# Side-chain preferences of a minibinder against a Nocardia hemerythrin domain-containing protein

The target is a hemerythrin domain-containing protein from Nocardia.

Target sequence: MAIREDLTMADPMPAVSPQRAEALGDHLRAVHAGLRRDLAAIRDRLTDPEAAEISSLPNDLLSHCVAFCGALREHRGNEDRVFPALARRHPELAPVVERLQREHAVVAAALAALRRLLAAPDRDRLVIEFDRIAMDLESHLRYEEETLVATSNATDPATLRG

Starting binder sequence: MSKKEKKELKKELKEIIKDLIKTFRQIKKEFLELAQNLKDNGEIDDEKYKEYLKSGKLDQEFAFVLMINLIKKNGYEITDKEINEAYKKIFG

Modelled complex:
């Protein structure tokens, strides 16, 4: 598909077009590729006692997750009504709602752990703790990508059994 | 579907849209506060701040699209007009 003009992408989102949805999905994939590269780079530097630079990964991940993951969970402080109301009417969504809530908790815990790790000089645990955090974050990124695929396939009649 | 059932679904859809707008407005507010705080605290520079604003809006728009698709998949007839009005109330 040819690249659309910048003016078209700056316009308000008139009812979602397939081209716009594809462009937004491409954006998610690019964000995830960057986050994965940063995770790998941090791991390489954790074995170097001379590395002192603080990565932008915690802020990049937090920025992405507030903007994207927050919209996908039903419970945020005092707000718990959009998905639970839908799930009561459509009980088949209950597993989706529960998964979204768990993913938010996983990301929040991983971000807190990552910040403590980057601030603390305890090298004996650094790589082991980082690998655990990275595993949780990778699981979350895959969840976001699976959600994209499921949403795209939900509009495809071939994915429905009657 | 009976006339009564259609009226009930329309009422539920209006409440779902209202809650959707409220949720996304809160997310937009939290995100803008986060980005501003990171800049004010010196954790990101102006270039990174602009990058976060642009990337974050695209993240929020994609999440909005996914939510609209979920609403449609679950049998609510949300019109293009309603989608565009919700978008404008959040992002406009």
């Amino acid at each position: 598909m040819a690249i659309r003009e910048d003016l078209t992408m700056a316009d308000p989102m008139p009812a979602v077009s397939p081209q716009r949805a594809e462009a937004l999905g491409d954006h998610l994939r690019a964000v995830h590729a960057g986050l994965r590269r940063d995770l790998a780079a941090i791991r390489d530097r954790l074995t170097d006692p001379e590395a002192a630079e603080i990565s932008s990964l915690p802020n990049d991940l937090l920025s992405h997750c507030v903007a994207f993951c927050g919209a996908l969970r039903e419970h945020r402080g005092n707000e718990d009504r959009v998905f639970p109301a839908l799930a009561r009417r459509h009980p088949e969504l209950a597993p989706v709602v529960e998964r979204l809530q768990r993913e938010h908790a996983v990301v929040a815990a991983a971000l807190a752990a990552l910040r403590r790790l980057l601030a603390a000089p305890d090298r004996d645990r650094l790589v082991i703790e980082f690998d655990r955090i990275a595993m949780d974050l990778e699981s979350h990124l895959r969840y976001e990508e699976e959600t994209l695929v499921a949403t795209s396939n939900a509009t495809d009649p071939a994915t429905l059994r009657g | 579907m009976s006339k009564k059932e259609k009226k009930e679904l329309k009422k539920e859809l209006k409440e779902i849209i209202k809650d959707l707008i409220k949720t996304f407005r809160q997310i937009k507010k939290e995100f803008l506060e986060l980005a501003q705080n990171l800049k004010d605290n010196g954790e990101i520079d102006d270039e990174k701040y602009k990058e976060y604003l642009k990337s974050g809006k695209l993240d929020q728009e994609f999440a909005f699209v996914l939510m609209i698709n979920l609403i449609k998949k679950n049998g609510y007839e949300i019109t293009d007009k309603e989608i565009n009005e919700a978008y404008k109330k959040i992002f406009g």

All structures and rankings here come from computational prediction, and none has been measured in an experiment.

## Polar positions around the interface

The first design combines N69→F and N84→A in the binder and ranks far lower than the starting sequence, which remains the parent. N69, on helix 2, lies against target T151, while N84, on helix 3, touches target P14 and hydrogen-bonds to the backbone of A15. Both amides are removed and the binder can no longer be placed reliably, but neither mutation can be blamed alone.

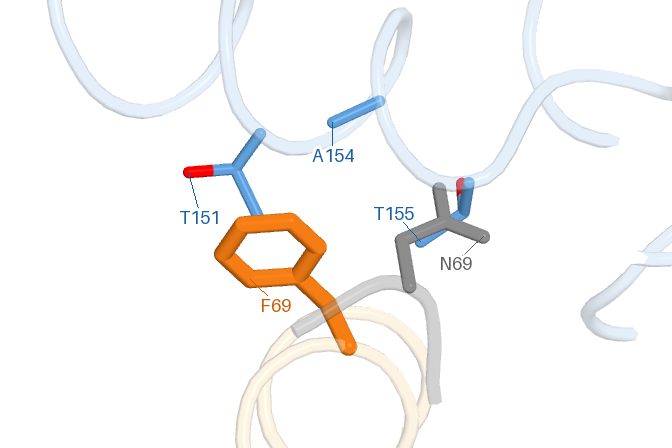
Binder N69→F near target T151, A154 and T155, with the old side chain gray, the new one orange and target residues blue. Throughout, dashed lines are the polar contacts of just the one model drawn; a bond that most other predictions lack is treated as absent in the text.

Pairing D19→N on helix 1 with E43→D in a loop also ranks far lower. The original residues only graze target V82 and N59, respectively, so their contacts do not explain why the predicted binding mode becomes uncertain.

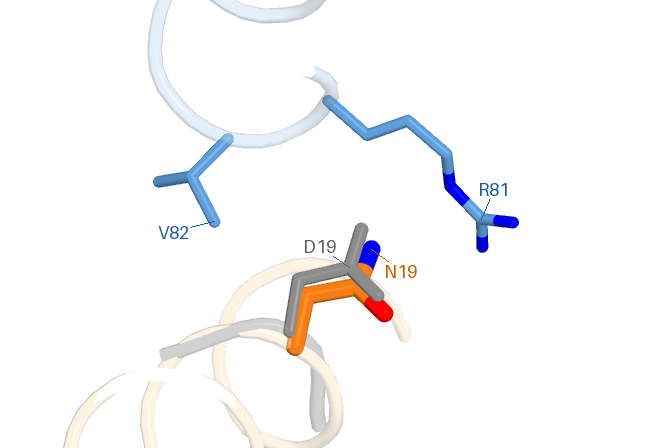
D19→N, overlaid on the parent's pose, beside target R81 and V82.

With N74→S, on helix 2, the design ranks higher and becomes the parent. Asparagine rests against target H90 and L93, whereas serine meets L86, and the backbone hydrogen bond moves from target H90 to R89. Binder L9 also gains target R89, and binder I16 gains target V82 and A85. The shorter side chain may let this region settle closer.

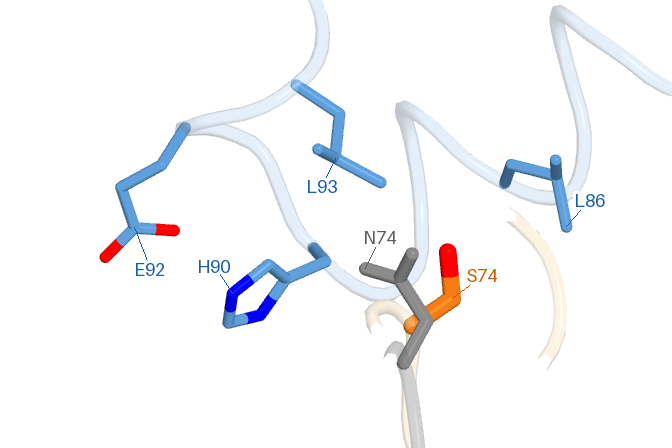
N74→S among target L86, H90, E92 and L93.

## Helix 2 at target L24 and F68

L58→P ranks far lower than the new parent. Leucine covers target L24 and H27, but proline only brushes H27. The binder shifts, breaking the salt bridge from its K48 to target D60. Proline lacks a backbone amide hydrogen, so it probably distorts helix 2 as well as removing hydrophobic surface.

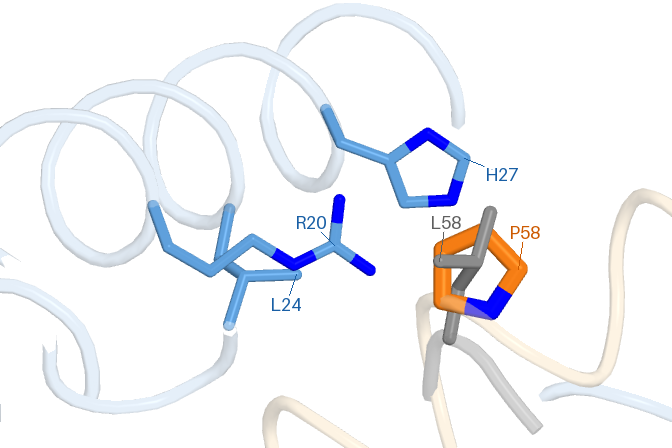
L58→P beside target R20, L24 and H27.

The V65→Y design likewise ranks far lower. Tyrosine keeps valine's contact with target V16 and adds A15, yet binder L58 loses target L24 and binder L66 loses target L72. The ring seems to win its extra contact at the expense of its neighbors' packing.

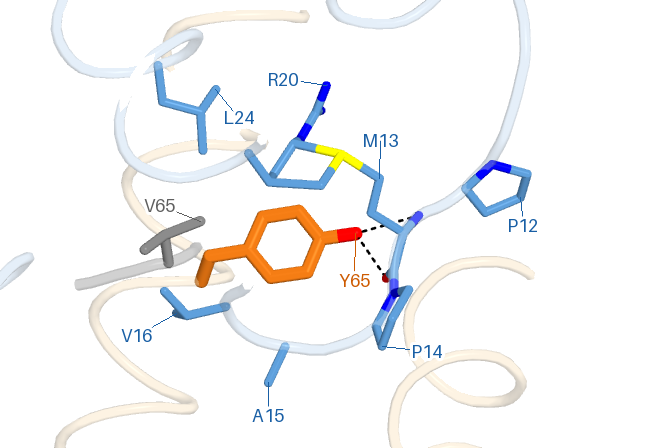
V65→Y with target residues including A15, V16, R20 and L24.

A far lower rank also follows F62→W. Phenylalanine occupies a hydrophobic pocket formed by target L24, L28, F68 and L148, and with tryptophan no dependable complex is predicted. The larger indole ring plausibly overfills the site.

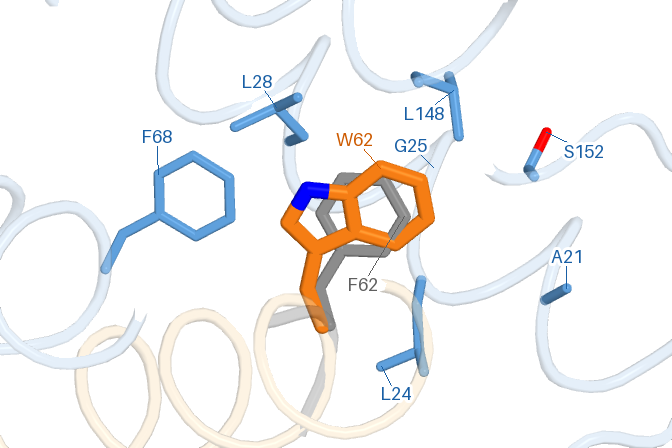
F62→W, overlaid on the parent's pose, among target L24, L28, F68 and L148.

At the same position, F62→A ranks higher and is carried forward. Alanine still touches target L28 and F68 but gives up L24 and L148. Binder L66 now reaches target L148, and binder N69 hydrogen-bonds to target S152. Taken with the tryptophan result, this suggests that even phenylalanine crowds the pocket, and that a methyl group lets the helix seat better.

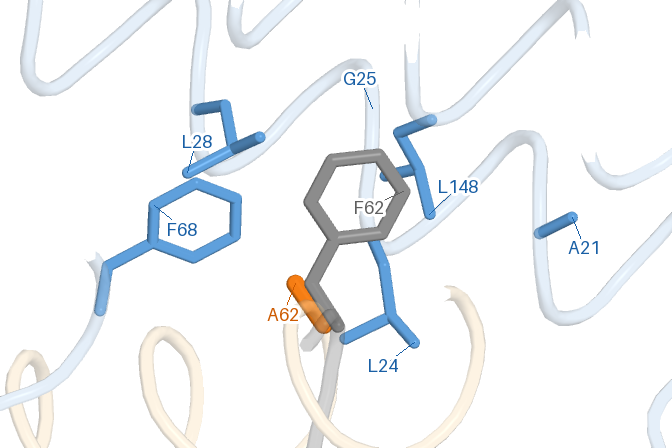
F62→A facing target L24, L28, F68 and L148.

## Packing along helices 1 and 2

On helix 1, L34→H ranks far lower. Leucine nestles against target L62 and V66, while histidine holds no consistent contact, and the hydrogen bond between binder N69 and target S152 disappears. A polar imidazole appears to be a poor partner for this aliphatic patch.

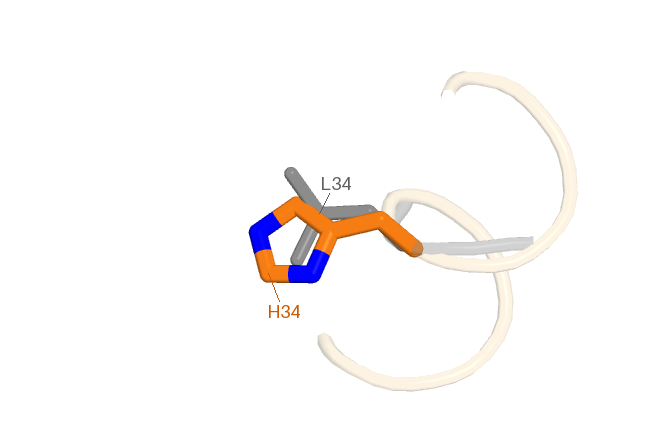
L34→H with the parent overlaid on the new pose and no target residue near enough to draw.

L70→V, on helix 2, ranks far lower too. Leucine contacts target T151, whereas valine meets target V96 in a displaced binder. Binder L9 and I16 lose their earlier partners, and although binder D19 gains a salt bridge to target R89, binder E12 approaches the like-charged target E92. Valine, shorter and less favorable in a helix, may be unable to hold the parent's arrangement.

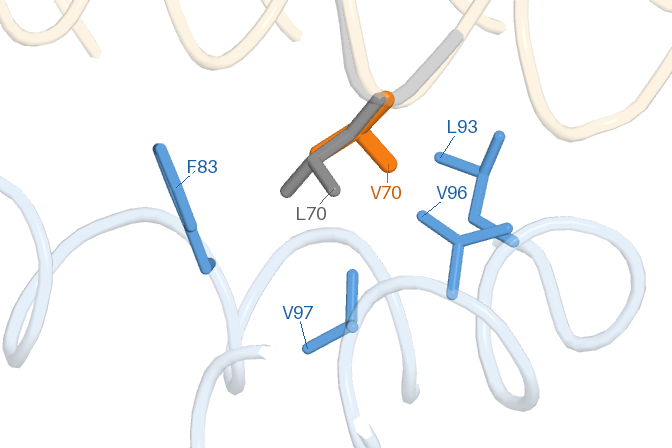
L70→V near target F83, L93, V96 and V97, with the parent overlaid on the new pose.

Together, I27→A and E43→V rank higher, and both pass into the parent. On helix 1, alanine retains isoleucine's contact with target A71 but not G70. In the loop, valine gives up glutamate's hydrogen bond to target N59 and scarcely reaches it. Binder L38 also leaves that residue, while binder Q26 gains target H75 and binder Q60 hydrogen-bonds to the backbone of target A67. Less bulk at position 27 may allow a closer approach, though the effects of the two mutations cannot be separated.

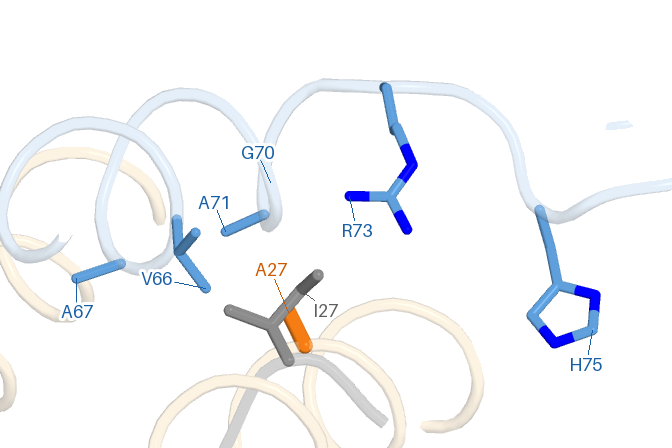
I27→A opposite target residues including G70, A71, R73 and H75.

## The nonpolar face of helix 2

Against this parent, L66→Q ranks far lower. Leucine lies among target L72, T147 and L148, but glutamine touches F83 instead, and hydrogen bonds from binder Q60, N69 and N84 are lost. An amide is costly to bury without polar partners, which probably makes it unsuitable here.

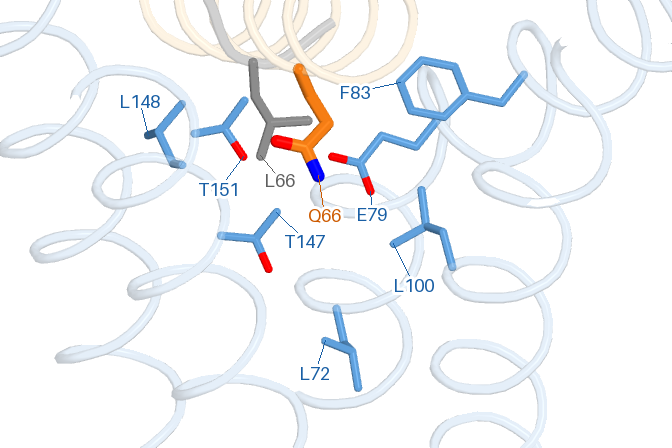
L66→Q among target L72, F83, T147 and L148.

V65→Q ranks about level with the parent, and valine is retained. The side chain trades target V16 and L24 for A21 and L148. Binder N69 exchanges one hydrogen bond to target T151 for another, while binder L58 and Q60 lose contacts. A flexible chain can apparently find alternative packing here more easily than the rigid tyrosine ring.

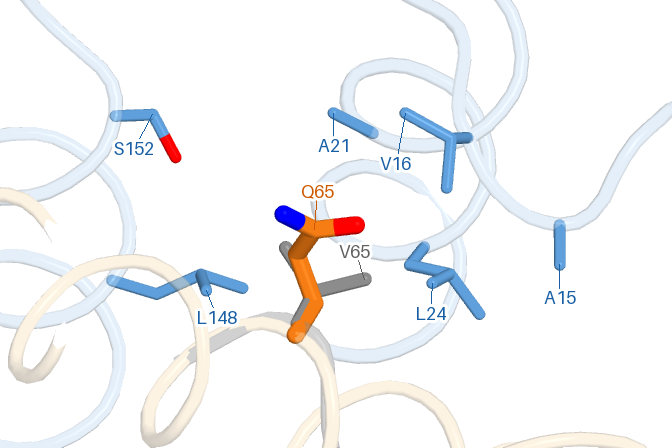
V65→Q near target V16, A21, L24 and L148.

The design carrying A63→K ranks far lower. Alanine fits against target F68 and L72, and with lysine the prediction settles on no clear binding mode. This close hydrophobic contact likely has neither room for a long side chain nor a partner for its charge.

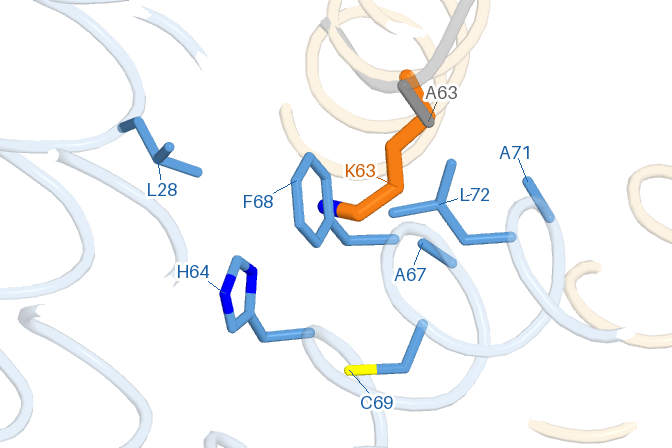
A63→K, overlaid on the parent's pose, near target A67, F68, A71 and L72.

S74→I also ranks far lower. Isoleucine keeps serine's contact with target L86 and adds L93, but binder L9 separates from target R89, I16 from target A85 and N69 from target S152. Both asparagine and isoleucine rank below serine, which points to small size, more than polarity alone, as the useful property.

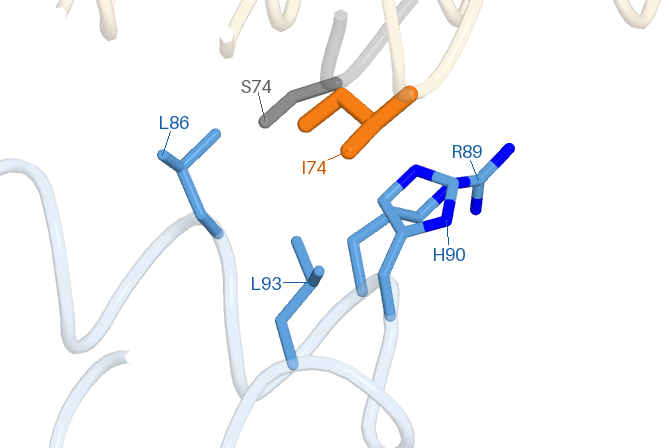
S74→I beside target L86, R89, H90 and L93.

## Contacts around target V16, T151 and R73

Combining I68→E and L70→F on helix 2 gives a design that ranks far lower. In the parent, I68 contacts target V16 and L70 contacts target T151, but the variant's placement is uncertain. A charge against valine, a bulky ring against threonine, or both could be responsible.

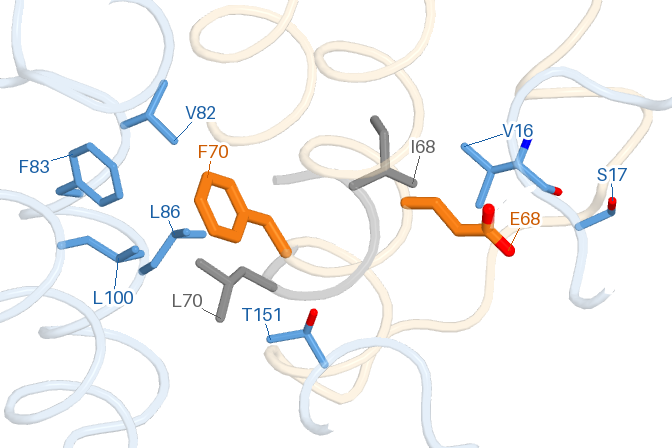
L70→F and I68→E, overlaid on the parent's pose, with target residues including V16, F83 and T151.

The helix 1 pair A27→K and E30→L ranks far lower as well. Lysine loses alanine's contact with target A71 and merely skims G70. Leucine cannot form glutamate's salt bridge to target R73 and finds no lasting partner. Added bulk and lost charge pairing are both plausible causes.

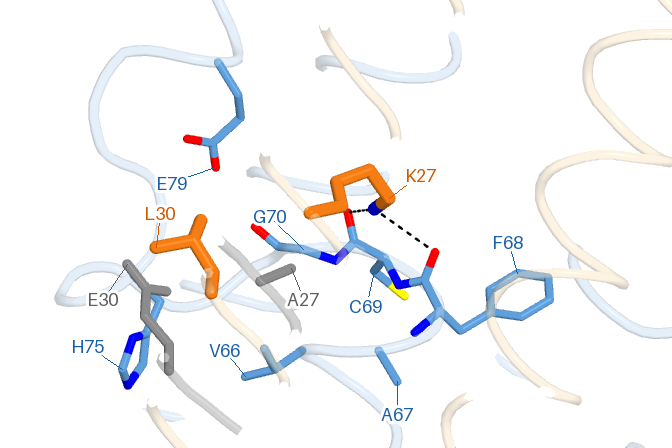
A27→K and E30→L near target V66, A67, G70 and H75.

With F64→V on helix 2 and I83→L on helix 3, the design ranks far lower, leaving the parent unchanged. Both original residues lean on target V16, and the variant yields no trustworthy complex. Since both replacements are hydrophobic, size or shape probably matters in at least one of these positions.

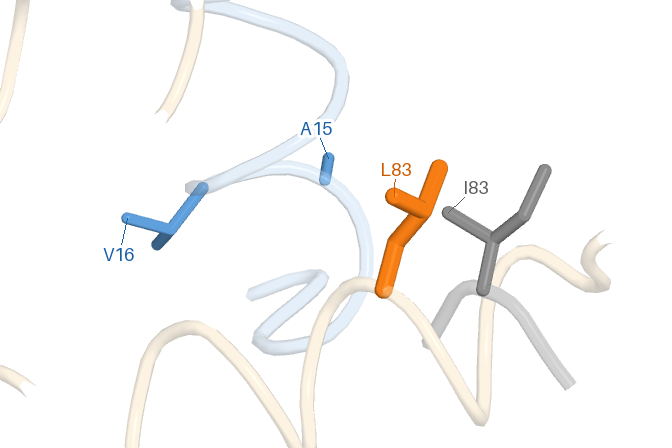
I83→L beside target A15 and V16.

## The interface as a whole

The best design carries I27→A, E43→V, F62→A and N74→S. It ranks far higher than the starting binder, and its interface is predicted with confidence.

Final binder sequence: MSKKEKKELKKELKEIIKDLIKTFRQAKKEFLELAQNLKDNGVIDDEKYKEYLKSGKLDQEAAFVLMINLIKKSGYEITDKEINEAYKKIFG

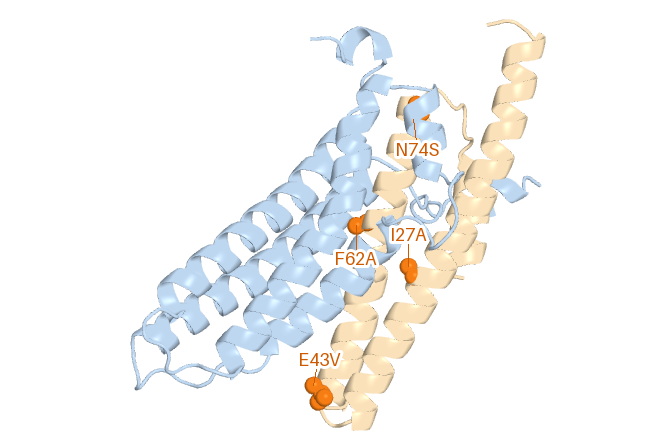
The final complex, with the target pale blue, the binder pale orange and side chains that differ from the start as orange spheres.

The predictions favor a binder whose helix 2 carries the interface, supported by helices 1 and 3. Leucine is preferred over the alternatives tried at binder position 34 (against target L62 and V66), 58 (target L24 and H27), 66 (target L72, T147 and L148) and 70 (target T151). Hydrophobic binder F64, I68 and I83 gather around target V16, though they are changed only in paired mutations. The modelled polar contacts include salt bridges from binder E30, K48 and E61 to target R73, D60 and R20, respectively, and hydrogen bonds from binder Y52, D59, N69 and N84, none of them tested alone.

Between these contacts, the predictions favor small side chains: alanine at binder positions 62 and 63, serine at 74 and, less certainly, alanine at 27. Position 65 accepts valine or glutamine. They disfavor large rings at 62 and 65, lysine at 63, bulk at 74, proline at 58, valine at 70, and polar replacements for the leucines at 34 and 66.